The starting design was an antibody Fv set against a helical face of a Colicin D immunity protein domain-containing protein from Hymenobacter. Structures and binding effects alike were judged from a model's predictions, and none was measured.

Target: MMEDASWTTRVVAAIKDVADTSFQQRAWLGAGPEMSSFVETYCTLYDDNNFDGFLAQPAWEETGLNDAVRQEMVRLDQLFQAYQEPGSDAEILVDPKWQEVTQQAQQVLRTISAEATTAG

Starting design: VH: QVQLQQPGAELVRPGASVKLSCKASGYTLTRAAINWFKQRPDQGLEWIGRIILGNGETHYNQKFKDKAILTVDRSSSTAYMQLSSLTSEDSAVYYCTRALVLSFFVVRISYWGQGTSVTVSS VL: DVVMTQTPLSLPVSLGDQASISCRSSQTVLYMYGGYYLHWYLQKPGQSPKLLIYKASNRFSGVPDRFSGSGSGTDFTLKISRVEAEDLGVYFCSQSTQLSVTFGGGTKLEIK

Computed backbone of the complex, before any changes:
């Protein structure tokens, strides 16, 4: 679906996984059929979708995202790159510093959604 | 973006040791590891071992346990592999890679250095 | 160690041909919640390996859609729908479910 499309679509989908704490609670702890973890979530955004290269594009307008979204993605990148995970996914999910990362990811998605609609 | 810089070539004599460097640039998570691989002509890739950048923990292929020592200088983000008691069988290209580790295994290898060609010759 | 067996060892093609490479593992490469940790790499002459397909079927960033991976359990296939000159080189499959990462012996894709 979104993962089959443009670079922007794949990056936004990866950010949704960072933002979705309900999914993380199920998948990272093996409580449902989904297969994921903190390490997979990081790898999808940074390795698979080259988030650093995405943010460094010289022609940002080609992403289809405005400058406000870019600034919020840069802040997400700063928080995520500074994050020092504890030893287990269970510990990550209760870490207030991880919640700062997930909240910034949620903010990115809210701004994208507001940009796409005139009534927000 | 993660980039891995390796010297291009090393010429060494039999019986000597060599210390190969791998300078990582870009973001590094606690679970990130530098993996090392050996590739001789007409042979596949052999995993030598890995070192976790966050804490220096090492894991070795048993075949290379007495040949290779892996270290990391976290202040310069540089990993090292020392190869000892060199013979002609150690002549190969040695790659460093950056990969994320889930428990004890590598998730996938997205970033490869350009390799260091080691030639052991009198 | 998980043994990875690739076939064929050499695959001569004309440009524009479809190519298919098989990889078999000596045991399952399915791991817990992550899926199949079976990956495909291309090593062009004089270059380091580059990731093409990870976890059996996922194209890595920047890999053209003419590359596709499939399979399950112990049997996996890499397909190239229309071979281009830039696709020539040695293809490796790899598993990463164990402490040791192991590779297949490689398949050389070359011009007839």
């Amino acid at each position: 679906m979104m993962e089959d499309a443009s670079w922007t679509t794949r990056v936004v989908a990866a950010i949704k996984d960072v933002a979705d704490t309900s999914f993380q609670q199920r998948a990272w702890l093996g409580a449902g059929p989904e297969m994921s973890s903190f390490v997979e979530t990081y790898c999808t955004l940074y390795d698979d979708n080259n988030f650093d290269g995405f943010l460094a594009q010289p022609a940002w307008e080609e992403t289809g995202l405005n400058d406000a979204v870019r600034q919020e993605m840069v802040r997400l990148d700063q928080l995520f790159q500074a994050y020092q995970e504890p030893g287990s996914d269970a510990e990550i999910l209760v870490d207030p510093k991880w919640q700062e990362v997930t909240q910034q990811a949620q903010q990115v998605l809210r701004t994208i959604s507001a940009e796409a609609t005139t009534a927000g | 973006q993660v980039q891995l810089q390796q010297p291009g070539a090393e010429l060494v004599r039999p019986g000597a040791s060599v210390k190969l460097s791998c300078k990582a640039s870009g973001y590094t998570l606690t679970r990130a590891a530098i993996n090392w691989f050996k590739q001789r002509p007409d042979q596949g890739l052999e995993w030598i071992g890995r070192i976790i950048l966050g804490n220096g923990e090492t894991h070795y292929n048993q075949k290379f346990k007495d040949k290779a020592i892996l270290t990391v200088d976290r202040s310069s983000s540089t990993a090292y592999m020392q190869l000892s008691s060199l013979t002609s069988e150690d002549s190969a290209v040695y790659y460093c890679t950056r990969a994320l580790v889930l428990s004890f295994f590598v998730v996938r290898i997205s970033y490869w250095g350009q390799g260091t060609s080691v030639t052991v010759s009198s | 160690d998980v043994v990875m067996t690739q076939t064929p060892l050499s695959l001569p093609v004309s440009l524009g041909d479809q190519a298919s490479i098989s990889c078999r593992s000596s045991q399952t490469v399915l791991y817990m919640y992550g899926g199949y940790y079976l990956h495909w790499y291309l090593q062009k002459p004089g270059q380091s390996p580059k990731l093409l397909i990870y976890k059996a079927s996922n194209r890595f960033s920047g890999v053209p859609d003419r590359f596709s991976g499939s399979g399950s359990g112990t049997d996996f296939t890499l397909k190239i729908s229309r071979v281009e000159a830039e696709d020539l080189g040695v293809y490796f499959c790899s598993q990463s479910t164990q402490l040791s990462v192991t590779f297949g012996g490689g398949t050389k894709l070359e011009i007839k």

Numbering runs sequentially along each chain. Heavy CDR-H3 lay across target Val39, Tyr42 and Cys43 and formed salt bridges to Glu40, Asp47 and Asp48, while CDR-H1 reached target Tyr42 and Glu85. The light chain met target Met35, Glu40, Asp47 and Asp48. This design was the first reference, the best so far, on which variants were built.

## Variant 1

Light Gly35Phe and Tyr54Phe altered a glycine without steady target contact and a tyrosine hydrogen-bonded to target Asp48. The prediction was a probable loss in affinity, and the complex could not be placed reliably. Phenylalanine lacks the bonding hydroxyl, although bulk at position 35 may also have mattered.

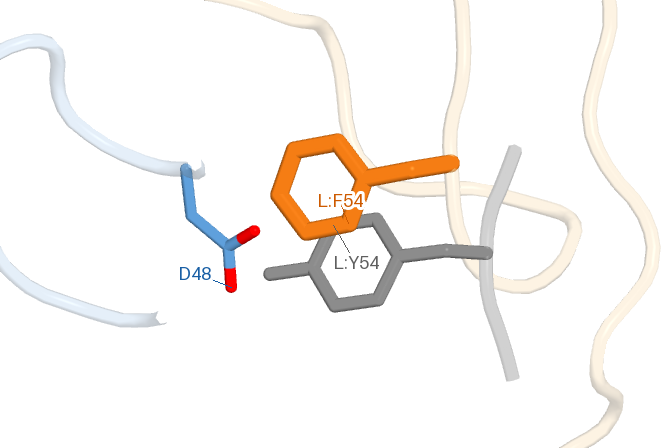
Light Tyr54Phe beside target Asp48, with the old side chain gray, the new one orange and the target blue. These views use one predicted model apiece and draw its polar contacts as dashes; the text goes by what most predictions agree on, which may be fewer bonds.

## Variant 2

Heavy Thr30His, light Tyr33Gly and light Phe60Gln replaced residues touching target Glu85, Met35 and Asp47/Asp48, respectively. Relative to the reference, the modelled association weakened. No dependable pose emerged, but removing the ring against Met35 was a plausible cost.

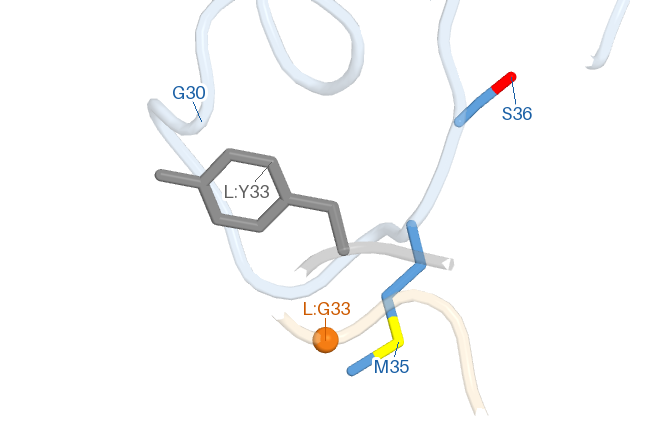
Light Tyr33Gly, laid onto the earlier pose, near target Gly30, Met35 and Ser36.

## Variant 3

Light Phe60Gln was now paired with heavy Arg31Ser, whose arginine had contacted target Val39, Glu85 and Gly87. The pair was predicted to favor binding and became the reference. Ser31 only grazed Val39 and Glu85, and heavy Thr30 loosened against Glu85. Gln60 hydrogen-bonded to the Asp47 backbone and lay against Asp48, an acidic patch that may suit an amide better than a phenyl ring.

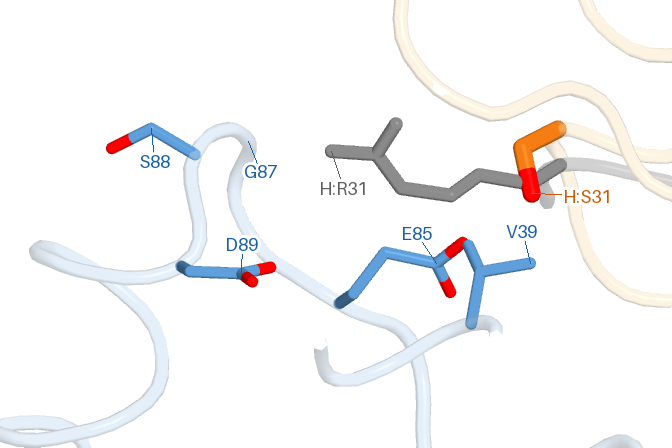
Heavy Arg31Ser near target Val39, Glu85 and Gly87.

## Variant 4

Heavy Thr30His, light Tyr54Asn and light Gln60Lys changed hydrogen-bond partners of target Glu85, Asp48 and Asp47, respectively. The computed result was a likely gain in affinity, and all three were carried forward. His30 rested against Glu85, Asn54 and Lys60 preserved their hydrogen bonds, and light Ser61 gained one to target Trp7, while light Tyr33 slipped from Met35. Positive charge near the aspartates may have helped, but no change was isolated.

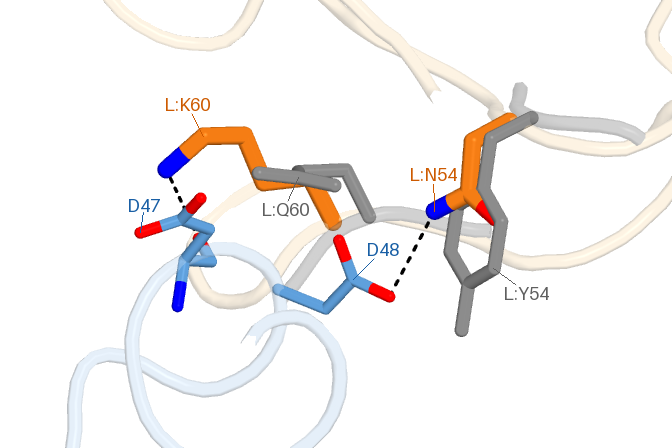
Light Gln60Lys and Tyr54Asn beside target Asp47 and Asp48.

## Variant 5

Heavy Leu29Arg and Leu100Val replaced leucines that both touched target Tyr42, the first also meeting Phe38 and Glu85, the second Val39 and Cys43. Predicted association fell sharply, leaving no trustworthy pose. This largely nonpolar surface probably accommodated a charge or a shorter side chain poorly.

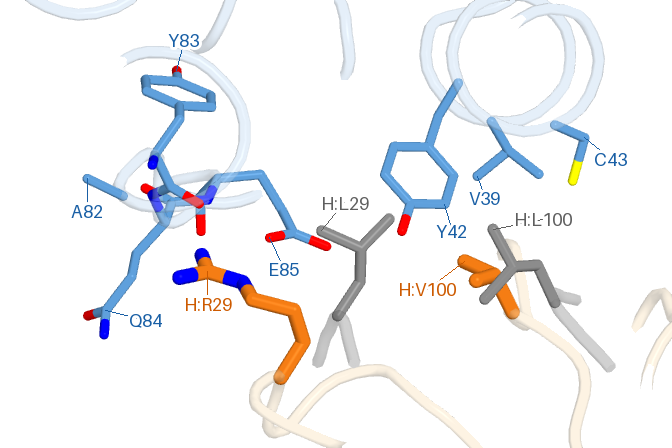
Heavy Leu29Arg and Leu100Val, laid onto the earlier pose, around target Val39, Tyr42, Cys43 and Glu85.

## Variant 6

Heavy Tyr27Trp altered a ring against target Tyr42 and Gln81, while light Tyr37Gln and Ser61Ala replaced hydrogen-bond partners of Glu40 and Trp7. The set was computed to be unfavorable for binding. Trp27 and Gln37 made no lasting contact, and Ala61 kept its backbone bond to Asp48 but lost Trp7. New heavy-chain contacts at target Gln84 and Glu85 apparently did not compensate.

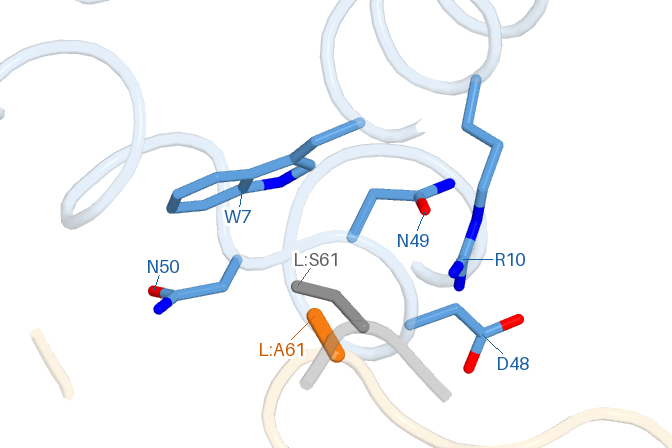
Light Ser61Ala near target Trp7, Asp48 and Asn49.

## Variant 7

Light Asn54Tyr and Ser61Lys changed residues hydrogen-bonded to target Asp48 and, for the serine, Trp7. The model indicated a large loss in affinity. Tyr54 still bonded to Asp48, but Lys61 merely leaned on Trp7, and light Lys60 lost its bond to Asp47. Since tyrosine had served in earlier references, the long lysine was the likelier cause.

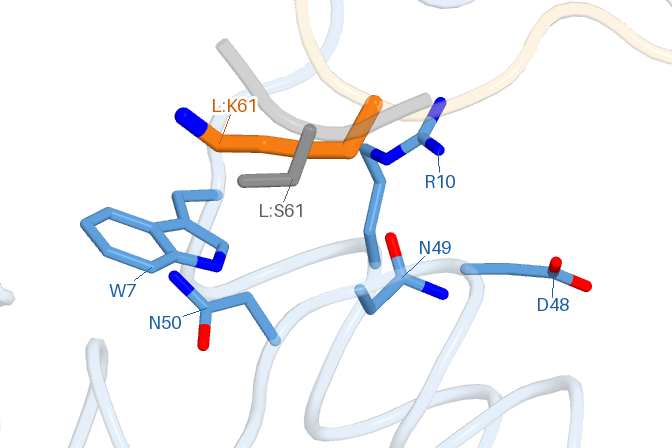
Light Ser61Lys near target Trp7, Asp48 and Asn49.

## Variant 8

Heavy His30Lys replaced a contact with target Glu85, and light Lys60Ala a residue engaging Asp47 and Asp48. Modelled association was weaker than in the reference. Lys30 added a hydrogen bond to the Glu85 backbone, but Ala60 scarcely reached Asp48, suggesting that position 60 benefited from a long polar side chain.

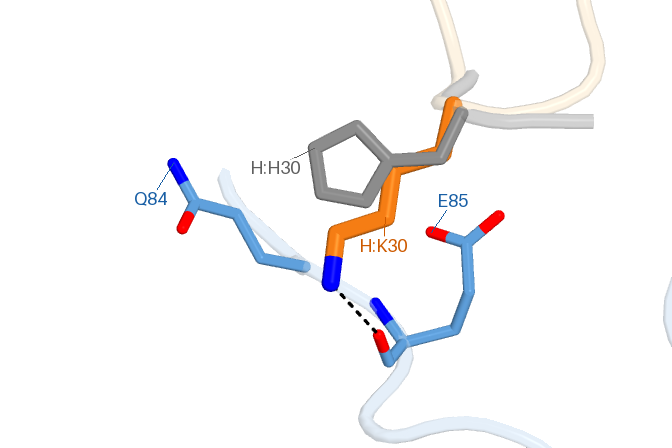
Heavy His30Lys beside target Gln84 and Glu85.

## Variant 9

Light Tyr33Leu changed a ring brushing target Pro33 and Met35, and light Arg59Lys an arginine salt-bridged to Asp4. Together they were predicted to be neutral for binding and were not retained. Leu33 settled against Met35 while Lys59 lost the bridge, so the effects were perhaps small or offsetting.

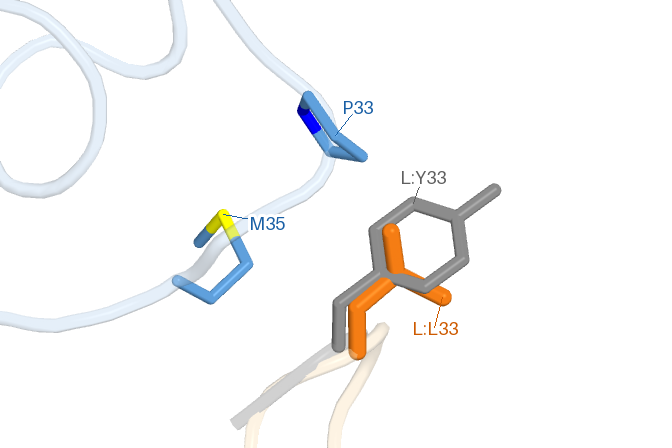
Light Tyr33Leu beside target Pro33 and Met35.

## Variant 10

Light Arg59Lys recurred with heavy Ser110Arg and light Tyr37Val, at residues touching target Asp47 and hydrogen-bonding to Glu40, respectively. The prediction was a steep drop in affinity, with no reliable placement. As Lys59 had been tolerated, crowding by Arg110 or loss of the Tyr37 hydroxyl seemed more likely responsible.

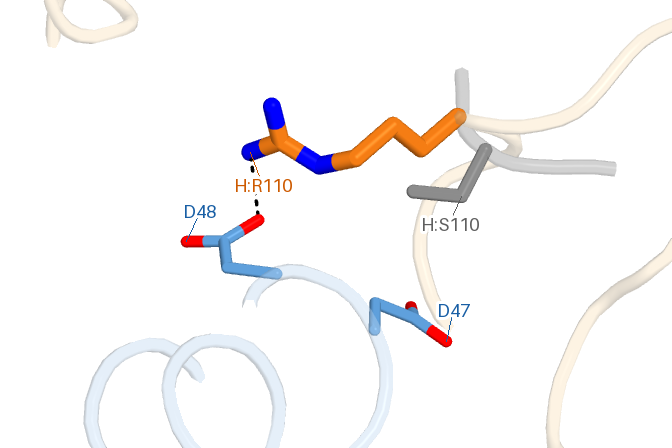
Heavy Ser110Arg near target Asp47 and Asp48.

## Variant 11

Heavy Arg98Val and Arg108Trp replaced the arginines bridging to target Asp47 and to Glu40/Asp48, and heavy Leu102Tyr altered a contact with Ser37. Computed association weakened greatly, and the pose became uncertain. Neither valine nor tryptophan can balance a carboxylate's charge, which probably contributed.

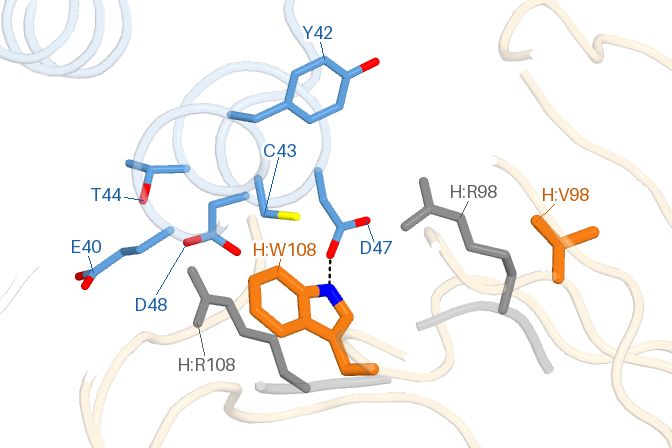
Heavy Arg108Trp and Arg98Val near target Glu40, Asp47 and Asp48.

## Variant 12

Heavy Arg98Gln, heavy Val107Ile and light Tyr37Arg changed partners of target Asp47, Val39 and Glu40, respectively. The combination was predicted to be strongly unfavorable and gave no credible pose. Glutamine cannot form a salt bridge, and a new arginine near Glu40 did not rescue the design.

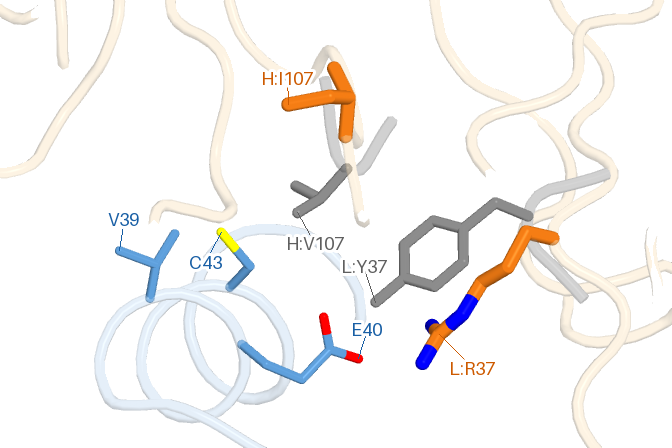
Heavy Val107Ile and light Tyr37Arg near target Val39, Glu40 and Cys43.

## Variant 13

Heavy His30Gln and Arg108Tyr altered residues at target Glu85 and Glu40/Asp48, and light Gly34Phe a glycine skimming Met35. Modelled affinity declined markedly, without a settled pose. Losing the Arg108 charge was again a plausible cause, though the other changes could have contributed.

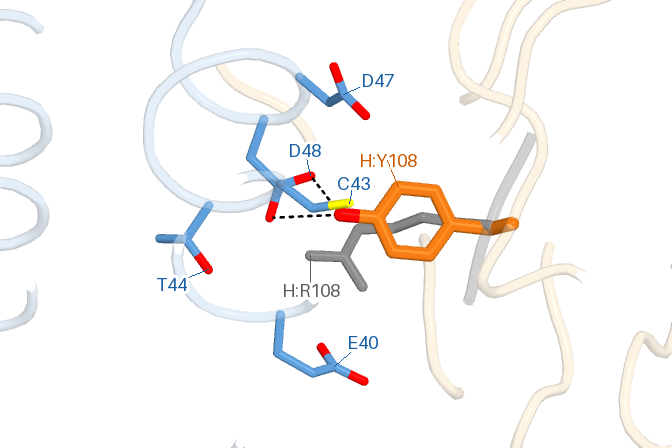
Heavy Arg108Tyr near target Glu40, Asp47 and Asp48.

## Variant 14

Heavy Leu102Ile changed a contact with target Ser37, while light Tyr31Thr and Tyr33Phe changed rings touching Met35 firmly and faintly, respectively. Predicted association was essentially unaltered, and the reference stood. Ile102 met Val39, while Thr31 and Phe33 made only slight contact, suggesting an adaptable interface edge.

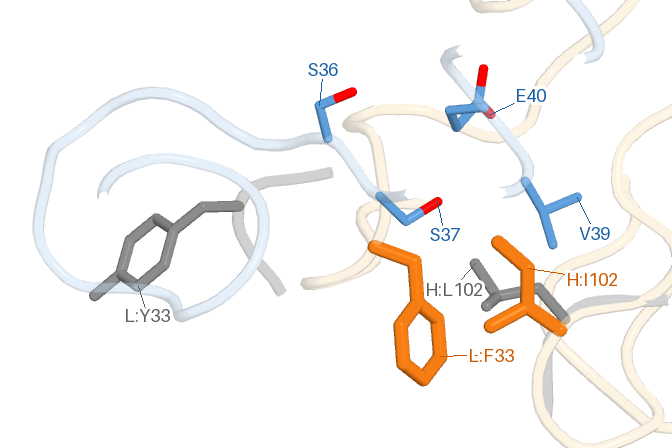
Light Tyr33Phe and heavy Leu102Ile, with the old binder laid onto the new pose, near target Ser37, Val39 and Glu40.

## Variant 15

Heavy Arg108Ala, heavy Ser110Gly and light Lys60Ala shortened side chains that together engaged target Glu40, Asp47 and Asp48. They were computed to be highly unfavorable, and the complex could not be positioned with confidence. Removing positive charge from this acidic cluster was the likely reason.

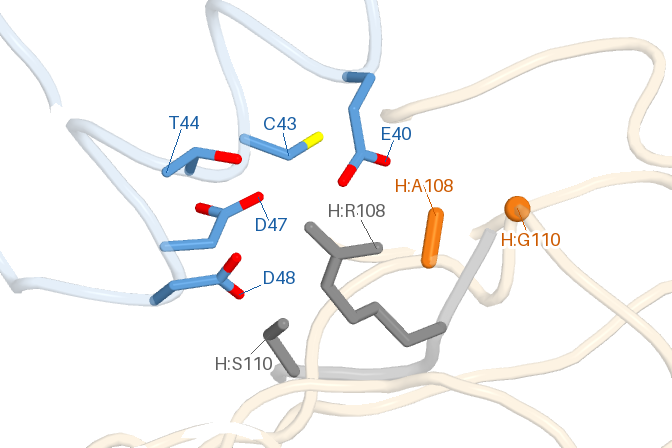
Heavy Arg108Ala and Ser110Gly near target Glu40, Asp47 and Asp48.

## Variant 16

Heavy His30Thr changed a contact with target Glu85, heavy Val101Leu a marginal one with Val39, and light Lys55Arg a salt bridge to Glu40. The prediction was a probable gain in affinity, and all three were kept. Thr30 and Leu101 touched the target only lightly, while Arg55 retained the bridge and also lay against Glu40. Light Tyr33 and Tyr37 closed on Met35, though heavy Tyr111 and light Lys60 lost hydrogen bonds to Asp47. The broader arginine group may have helped, but it was not tested alone.

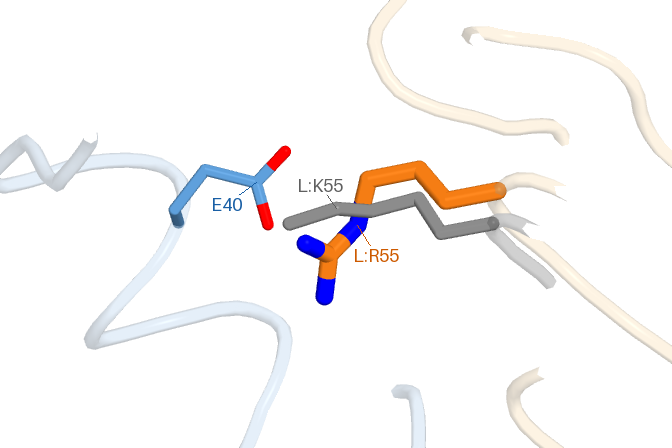
Light Lys55Arg beside target Glu40.

## The final design

Variant 16 was the best overall, with a confidently modelled interface and predicted binding far above that of the start. It carried heavy Arg31Ser and Val101Leu and light Tyr54Asn, Lys55Arg and Phe60Lys.

Final design: VH: QVQLQQPGAELVRPGASVKLSCKASGYTLTSAAINWFKQRPDQGLEWIGRIILGNGETHYNQKFKDKAILTVDRSSSTAYMQLSSLTSEDSAVYYCTRALLLSFFVVRISYWGQGTSVTVSS VL: DVVMTQTPLSLPVSLGDQASISCRSSQTVLYMYGGYYLHWYLQKPGQSPKLLINRASNRKSGVPDRFSGSGSGTDFTLKISRVEAEDLGVYFCSQSTQLSVTFGGGTKLEIK

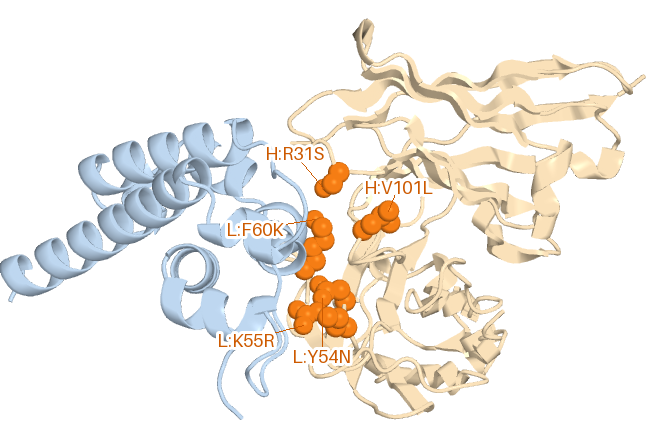
The final complex, with the target pale blue, the binder pale orange and side chains differing from the start as orange spheres.

The predictions favored positive charge against target Glu40, Asp47 and Asp48, supplied by heavy Arg98 and Arg108 and light Arg55 and Lys60, with hydrogen bonds from light Tyr37 and Asn54. They favored leucines at heavy 29 and 100 and tyrosine at heavy 27 over the patch around target Tyr42, and small serines at heavy 110 and light 61. Heavy 30 and 102 and light 31, 33 and 59 appeared more tolerant.

Because changes came in groups, individual roles remain inferences. Even so, the predictions argued against removing the central arginines, disturbing the leucines on Tyr42, or replacing those serines with long side chains, even positively charged ones.